Scientist: How can a small protein grip a surface that mixes exposed backbone, greasy side chains and scattered charges, when every polar group it buries needs a new partner? That is the problem posed by the DUF424 domain-containing protein from a Thermoprotei archaeon.

The target sequence is: MKNMCYVKVHEVRGEVVVSICDADLLGKKFKQGNIVIDFSSSFFGGKLMEIDQALALLEAATIASLFGENVINRAIEKGLLSKDAPIKVAGIPHVQLIR

The starting minibinder is: RLRIYRSEDGNTLTFVFEDPDGDDPRELIARLNVDGDDVEFSILQPASSEDAIEELLEDLVEHKDRILAAARQ

Structure prediction before any mutation:
Amino acid sequence: MKNMCYVKVHEVRGEVVVSICDADLLGKKFKQGNIVIDFSSSFFGGKLMEIDQALALLEAATIASLFGENVINRAIEKGLLSKDAPIKVAGIPHVQLIR
Amino acid sequence: RLRIYRSEDGNTLTFVFEDPDGDDPRELIARLNVDGDDVEFSILQPASSEDAIEELLEDLVEHKDRILAAARQ
Repeated sequence: MKNMCYVKVHEVRGEVVVSICDADLLGKKFKQGNIVIDFSSSFFGGKLMEIDQALALLEAATIASLFGENVINRAIEKGLLSKDAPIKVAGIPHVQLIR
Repeated sequence: RLRIYRSEDGNTLTFVFEDPDGDDPRELIARLNVDGDDVEFSILQPASSEDAIEELLEDLVEHKDRILAAARQ
């Protein structure tokens, strides 16, 4: 499961939005101060796939939302994401990519 | 109404969402990093305490061109 993630693709107003989160985050809710991240099935519950497969989808994404140490560490290893860009909320690193 | 402000050091953006009636505006603060054509954007302070991610993504879709313009200054 460490190599697995949930991927959901949304097409909205000409944007291709790809959300990727570590598989073990789905269905959980995290709070840090005023910040709440809810990994609800309705928004994040898509297709379960290997992280490398999910990261290949970023080529088509115009907006991407990445969550979790496994997804983000792998994205950094592949040069898709700057090492210092992610910020942790409740111990969970996250970043948005816009192009 | 959305206003976008970039910090003096260029490393953060503040998004101010103003209500039509002049109530207290909501503020989202993000750390900004530009890597080629990609803008990397991490939330430091959300505008809303509940549905922040979905709301953020909807705002990014609606205001993408303005956000990219501010980030690429």

Colleague: Every structure and outcome here is computed, and none is measured. The binder lays its fourth strand along the target's His94 to Ile98, with its first helix packed alongside. Each trial mutates the best binder so far, the baseline.

Scientist: What about leucine in place of Glu40 and glutamate in place of Pro46? Glu40 hydrogen-bonds to the target's Ser82 and lies against Leu81, Ala85 and Leu97; Pro46 rests on target Ile35.

Colleague: The rank is essentially unchanged, so the baseline stays. Leu40 meets the target's Leu81, Val95 and Leu97, but the Ser82 bonds vanish and Glu46 only grazes the surface. Gains and losses may cancel.

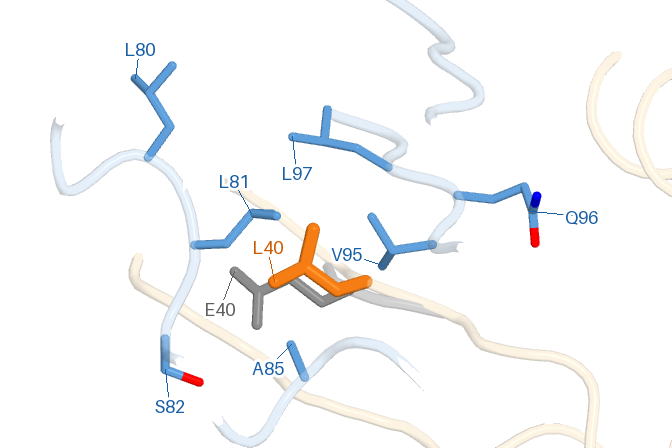
Leucine in place of Glu40 near target Leu81, Val95 and Leu97, with the old side chain gray, the new orange and the target blue. In every panel, a dashed line is a polar contact in that particular model; only those that persist from model to model count as bonds in the text.

Scientist: And glutamate in place of Ser42, with asparagine in place of Pro46? Ser42 hydrogen-bonds to the target backbone at Ala85 and His94.

Colleague: That ranks far lower, with no reliable binding pose. A charged side chain may fit poorly against backbone, though either mutation could be responsible.

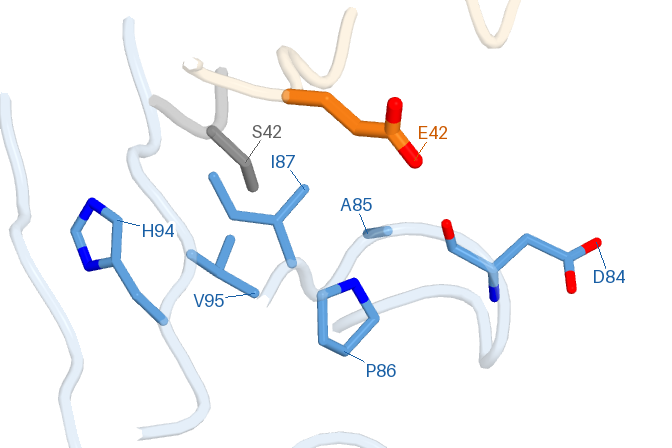
Glutamate in place of Ser42, near target Ala85, Ile87 and His94.

Scientist: Take tyrosine in place of Val39, histidine in place of Ser42 and tryptophan in place of Ile53. Val39 pairs backbones with target Ile98, and Ile53 touches target Phe44 and Phe67.

Colleague: The set is predicted to destabilize the complex. Trp53 additionally reaches the target's Ile37, Asp38 and Phe43, but Tyr39 loses its pairing and His42 the bond to target His94. Weaker strand anchoring may outweigh the added packing.

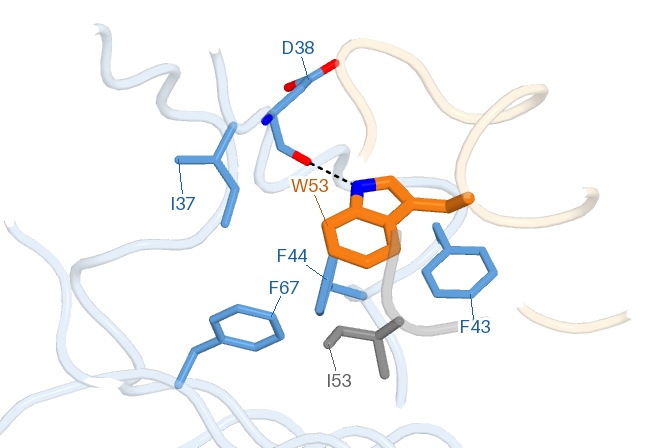
Tryptophan in place of Ile53, near target Ile37, Phe43, Phe44 and Phe67.

Scientist: Phe41 pairs backbones with target Gln96, and both it and Leu56 lean on that residue. What of tryptophan in place of Phe41 and methionine in place of Leu56?

Colleague: The design ranks much lower and has no dependable placement. Tryptophan might crowd the paired strands, but it isn't tested alone.

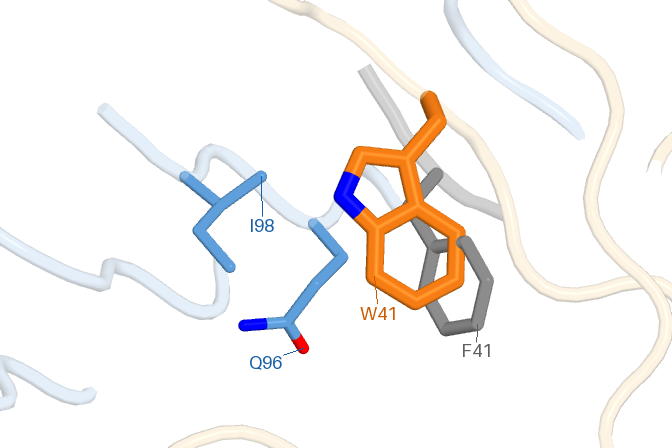
Tryptophan in place of Phe41, beside target Gln96 and Ile98.

Scientist: Consider arginine in place of Glu40, glutamine in place of Glu54, isoleucine in place of Leu56 and lysine in place of Leu68. The original helix residues touch the target's Phe43, Gln96 and Ile98, respectively.

Colleague: Together they are predicted to destabilize the complex severely, leaving its arrangement uncertain. Long, positively charged side chains beside the target's greasy Leu97 and Ile98 are plausible culprits.

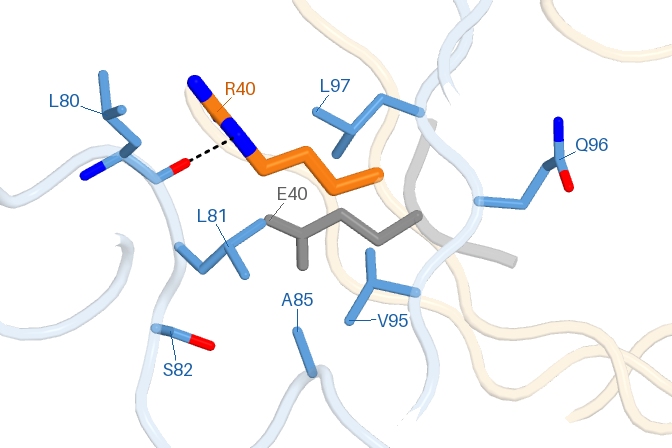
Arginine in place of Glu40, near target Leu81, Ser82 and Leu97.

Scientist: How about tyrosine in place of both Pro46 and Glu54, which rest on the target's Ile35 and Phe43?

Colleague: It ranks far lower, and no clear pose emerges. The rings may be too bulky, though there are no trustworthy contacts to show it.

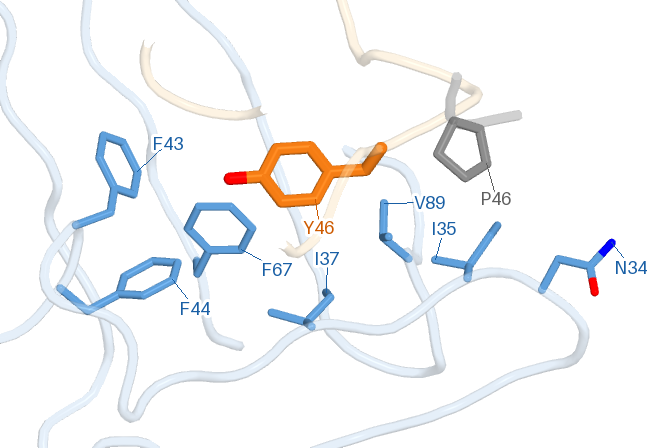
Tyrosine in place of Pro46, near target Asn34, Ile35 and Ile37.

Scientist: Suppose we have phenylalanine in place of both Ser42, the backbone-bonding residue, and Leu68, which covers target Ile98.

Colleague: A large destabilization is predicted, with no settled pose. Phenylalanine cannot supply serine's hydroxyl bonds and needs much more room, which may contribute.

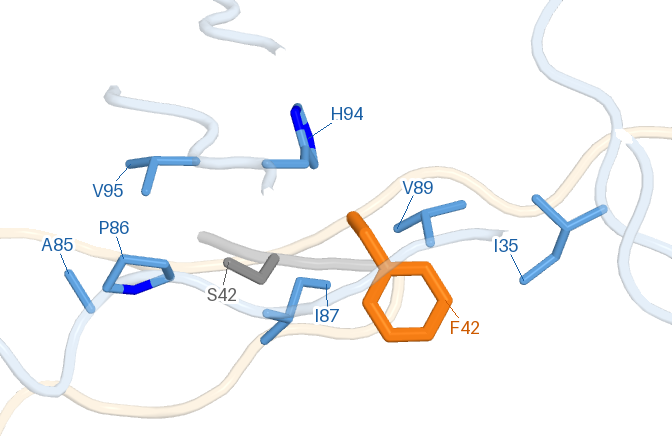
Phenylalanine in place of Ser42, near target Ala85, Ile87 and His94.

Scientist: Next is lysine in place of Ile43, tyrosine in place of Lys64 and phenylalanine in place of Leu68. Ile43 bonds through its backbone to target His94; Lys64 forms a salt bridge with target Glu15 and bonds to target Arg99's backbone.

Colleague: This ranks far below the baseline, without a credible pose. Tyrosine cannot keep that salt bridge, but its share of the loss is unknown.

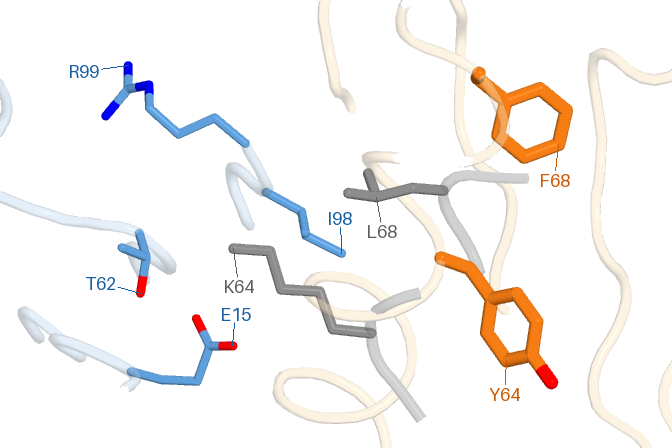
Tyrosine in place of Lys64 and phenylalanine in place of Leu68, near target Glu15, Ile98 and Arg99.

Scientist: What about serine in place of Asp35, leucine in place of Val39, threonine in place of Ile43 and tryptophan in place of Glu62? Asp35 and Glu62 just brush the target's Ser82 and Arg13, while Ile43 also nestles against its His94.

Colleague: They rank lower. Leu39 and Trp62 add packing on the target's Ile98 and Arg13, but Thr43 keeps only its backbone bond, Ser35 makes no lasting contact, and binder Arg31 loses bonds to target Ala85 and Pro86. Those losses may dominate.

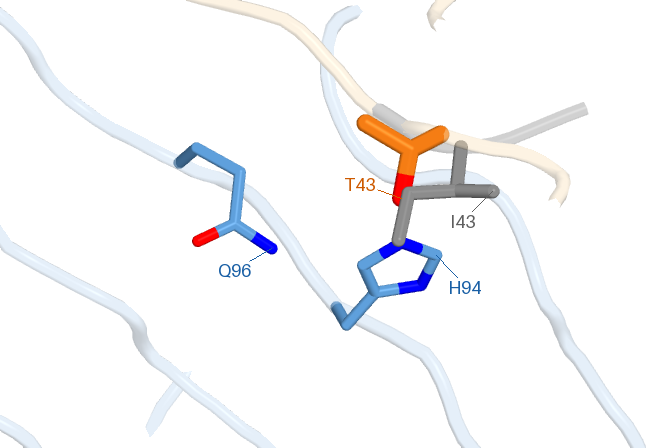
Threonine in place of Ile43, beside target His94 and Gln96.

Scientist: And isoleucine in place of Ser49, glutamate in place of Leu60 and tryptophan in place of Glu62? Ser49 skims target Asn34 and Val36; Leu60 sits against target Ile63 and Ile98.

Colleague: The predicted destabilization is large, and the binder's position unresolved. Burying a carboxylate between isoleucines is the likeliest cost.

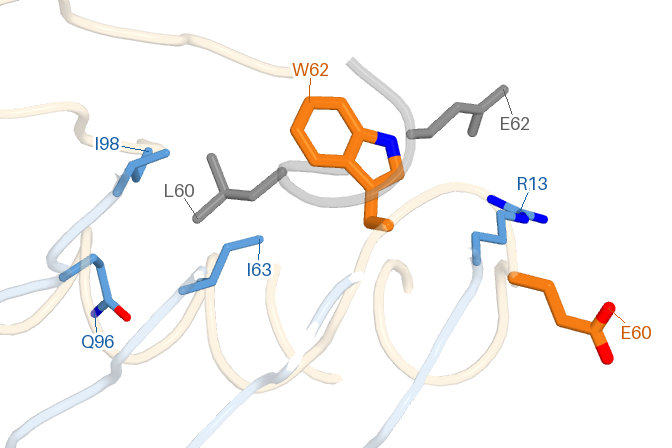
Glutamate in place of Leu60 and tryptophan in place of Glu62, near target Arg13, Ile63 and Ile98.

Scientist: Take isoleucine in place of Phe41, lysine in place of Glu50, and phenylalanine in place of both Leu60 and Leu68. Glu50 hardly reaches target Val36; the others line target Ile63, Gln96 and Ile98.

Colleague: Much lower in rank, with no convincing pose. Rigid rings might crowd target Ile98. Every design with Phe68 fares badly, though always alongside other mutations.

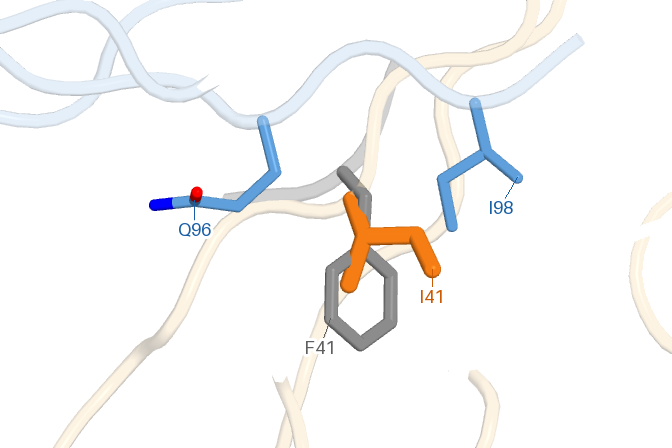
Isoleucine in place of Phe41, beside target Gln96 and Ile98.

Scientist: What of phenylalanine in place of both Glu40 and Ile53, with methionine in place of Leu60? These face the target's Leu81, Phe67 and Ile63, among others.

Colleague: The combination is predicted to stabilize the complex and becomes the baseline. On the target, Phe40 covers Leu81, Ala85, Val95 and Leu97; Phe53 meets Ile35, Ile37, Phe67 and His94; and Met60 adds Gln96. Better filling of nonpolar surface probably repays the lost Ser82 bonds, although no mutation earns the credit alone.

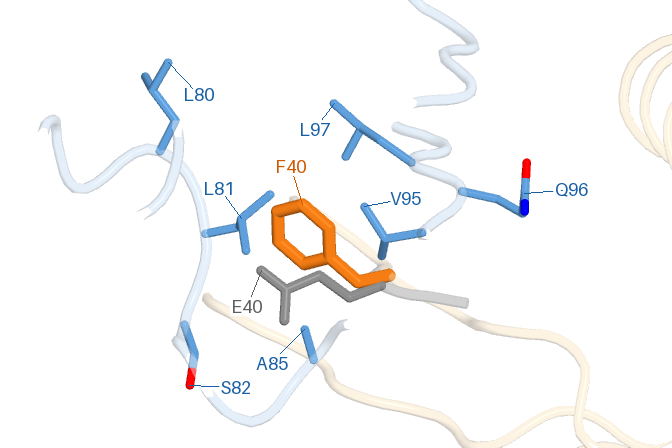
Phenylalanine in place of Glu40, near target Leu81, Ala85, Val95 and Leu97.

Scientist: Now leucine in place of Phe41, which here touches target Gln96 and Ile98, and proline in place of Ala52, which has no regular partner?

Colleague: That ranks higher and is carried forward. Leu41 keeps the backbone pairing but sheds the side-chain packing, Pro52 grazes target Val36, and binder Glu62 gains a salt bridge to target Arg13. Proline may steady the start of the helix; the contacts alone give no clear explanation.

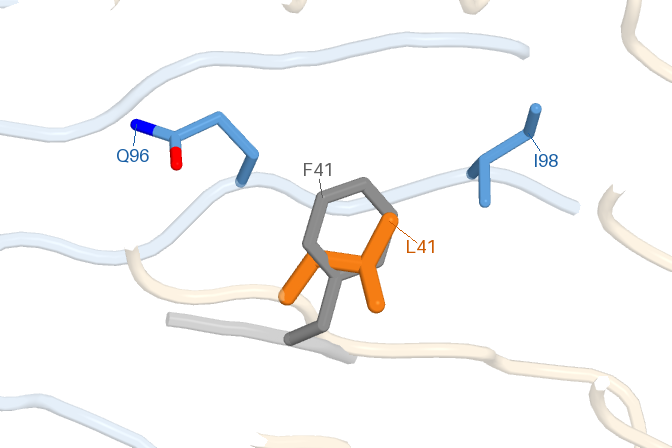
Leucine in place of Phe41, beside target Gln96 and Ile98.

Scientist: Consider lysine in place of Arg31 and valine in place of Leu57. Arg31 bonds to the target backbone from Asp84 to Pro86; Leu57 touches target Phe43 and Ser65.

Colleague: Stabilization is predicted, and both join the baseline. Lys31 keeps the Asp84 bond, while Val57 meets target Phe43 and Ile63. Binder Phe53 gains a backbone bond to target Gln96, and Met60 reaches target Leu97, so the smaller valine may let the helix settle closer.

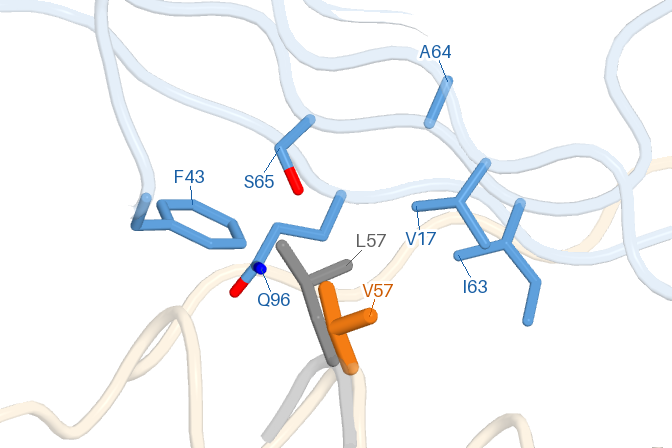
Valine in place of Leu57, near target Phe43, Ile63 and Ser65.

Scientist: And valine in place of Asn33, leucine in place of Ile43, serine in place of Leu44 and glutamate in place of Gln45? The originals meet the target's Ala85, His94, Ile87 and, faintly, Asn34.

Colleague: The design ranks lower. Val33 and Leu43 keep their partners, while Ser44 and Glu45 only skim the target. Binder Phe53 loses target Gln96 and Val57 loses target Ile63, suggesting that the strand mutations shift the helix.

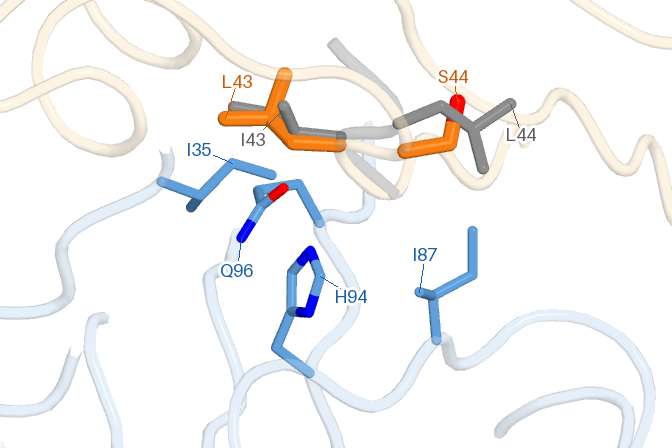
Leucine in place of Ile43 and serine in place of Leu44, near target Ile35, Ile87 and His94.

Scientist: What about glycine in place of Ser42 and glutamine in place of Phe53, which hold the target's backbone and its patch around Phe67, respectively?

Colleague: They are predicted to destabilize the complex. Gln53 bonds to target Ser65 and Gln96 but leaves Ile35 and Ile37. Gly42 lacks serine's bonds, and binder Ile43 loses its bond to target His94. The new polar contacts apparently don't compensate.

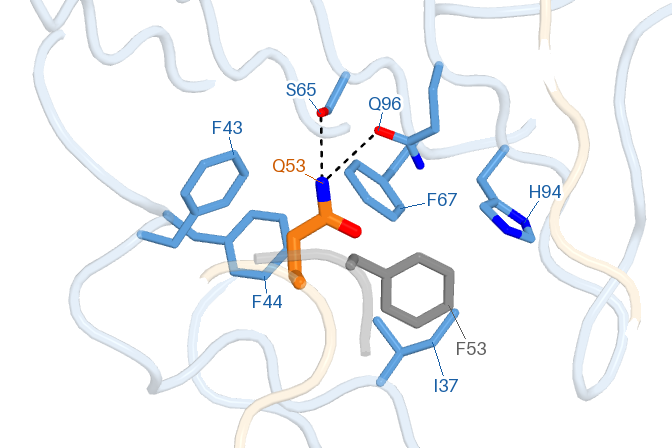
Glutamine in place of Phe53, near target Ser65, Phe67 and Gln96.

Scientist: Suppose arginine in place of Lys31, which bonds to target Asp84, and tyrosine in place of Pro52, which brushes target Val36.

Colleague: The rank falls sharply. Arg31 keeps lysine's contacts; Tyr52 lies on target Ile35 and Val36, while binder Phe53 loses Ile35. Earlier baselines tolerate arginine, so suspicion falls on tyrosine displacing its neighbour or on losing proline's rigidity.

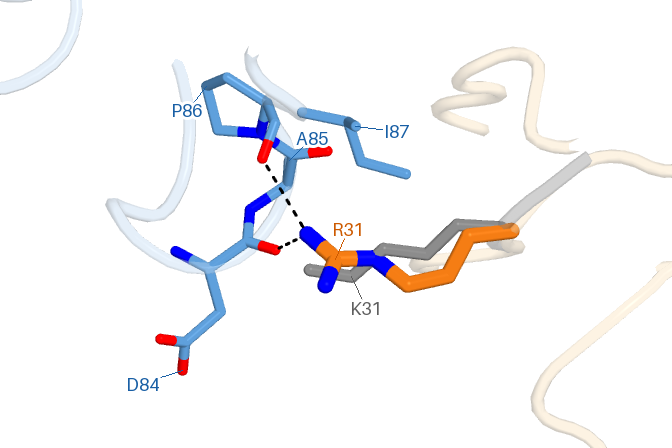
Arginine in place of Lys31, near target Asp84 and Ile87.

Scientist: How about proline in place of Lys31 and leucine in place of Asn33? They start against the target's Asp84, Ile87 and Ala85.

Colleague: Strong destabilization is predicted. Pro31 retains Ile87 without the Asp84 bond, and Leu33 moves to Asp84. Binder Ser42 and Ile43 lose their bonds to target His94, with Ile43 switching to Gln96. Proline lacks a backbone NH and may distort the binder's sheet.

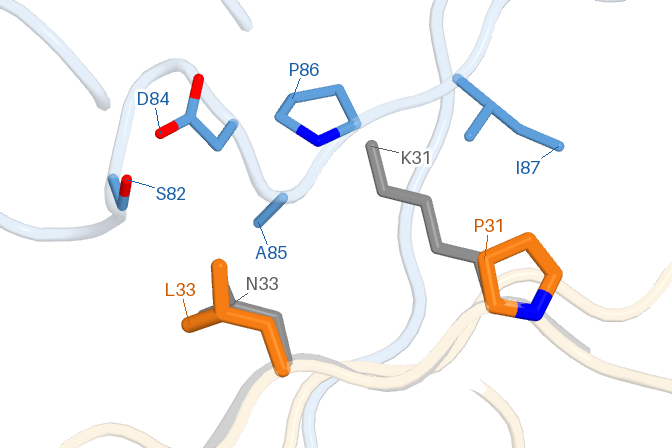
Proline in place of Lys31 and leucine in place of Asn33, near target Asp84, Ala85 and Ile87.

Scientist: Take isoleucine in place of Thr12, serine in place of Leu44, alanine in place of Pro46 and methionine in place of Glu62. Leu44 touches target Ile87, and Pro46 target Asn34 and Ile35; the others have no stable partner here.

Colleague: This ranks higher and becomes the baseline. Met62 lies along target Arg13, Ser44 and Ala46 make only glancing contact, and Ile12 makes none. The contacts explain little; isoleucine might favor the binder's own second strand. Ser44 also appears in a lower-ranked trial, so context seems to matter.

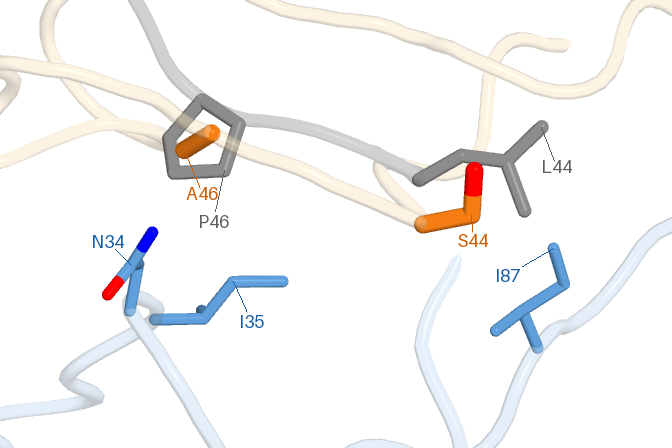
Alanine in place of Pro46 and serine in place of Leu44, near target Asn34, Ile35 and Ile87.

Scientist: Which design comes out best overall?

Colleague: That one, which ranks far above the start and has a confidently predicted interface: RLRIYRSEDGNILTFVFEDPDGDDPRELIAKLNVDGDDVFLSISQAASSEDPFEELVEDMVMHKDRILAAARQ

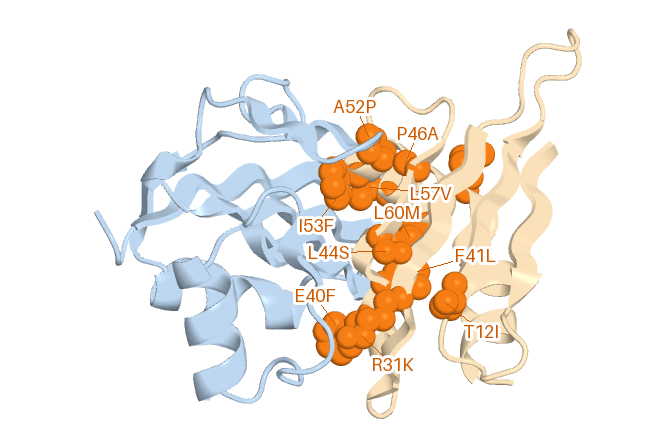
The final complex, with the target pale blue, the binder pale orange and side chains that differ from the start as orange spheres.

Scientist: So what does this target want from a binder?

Colleague: The predictions favor a strand whose backbone, at binder positions 39, 41 and 43, bonds to the target's Ile98, Gln96 and His94, with a small hydroxyl at 42. They favor aromatic rings at binder 40 and 53, against the target's Leu81 and Phe67 patches, with leucine at 41, proline at 52, compact valine at 57, flexible methionine at 60 and leucine at 68. Around the rim, binder Lys31, Asp38 and Lys64 meet target Asp84's backbone, Arg99 and Glu15.

Since the mutations come in groups, the warnings are tentative. The predictions disfavor replacing the binder's Ser42, putting charge at 60, bulky rings at 52 or 68, tryptophan at 41, or proline at 31. Added contacts seem to help only while the strand's hydrogen bonds and the helix's seating survive.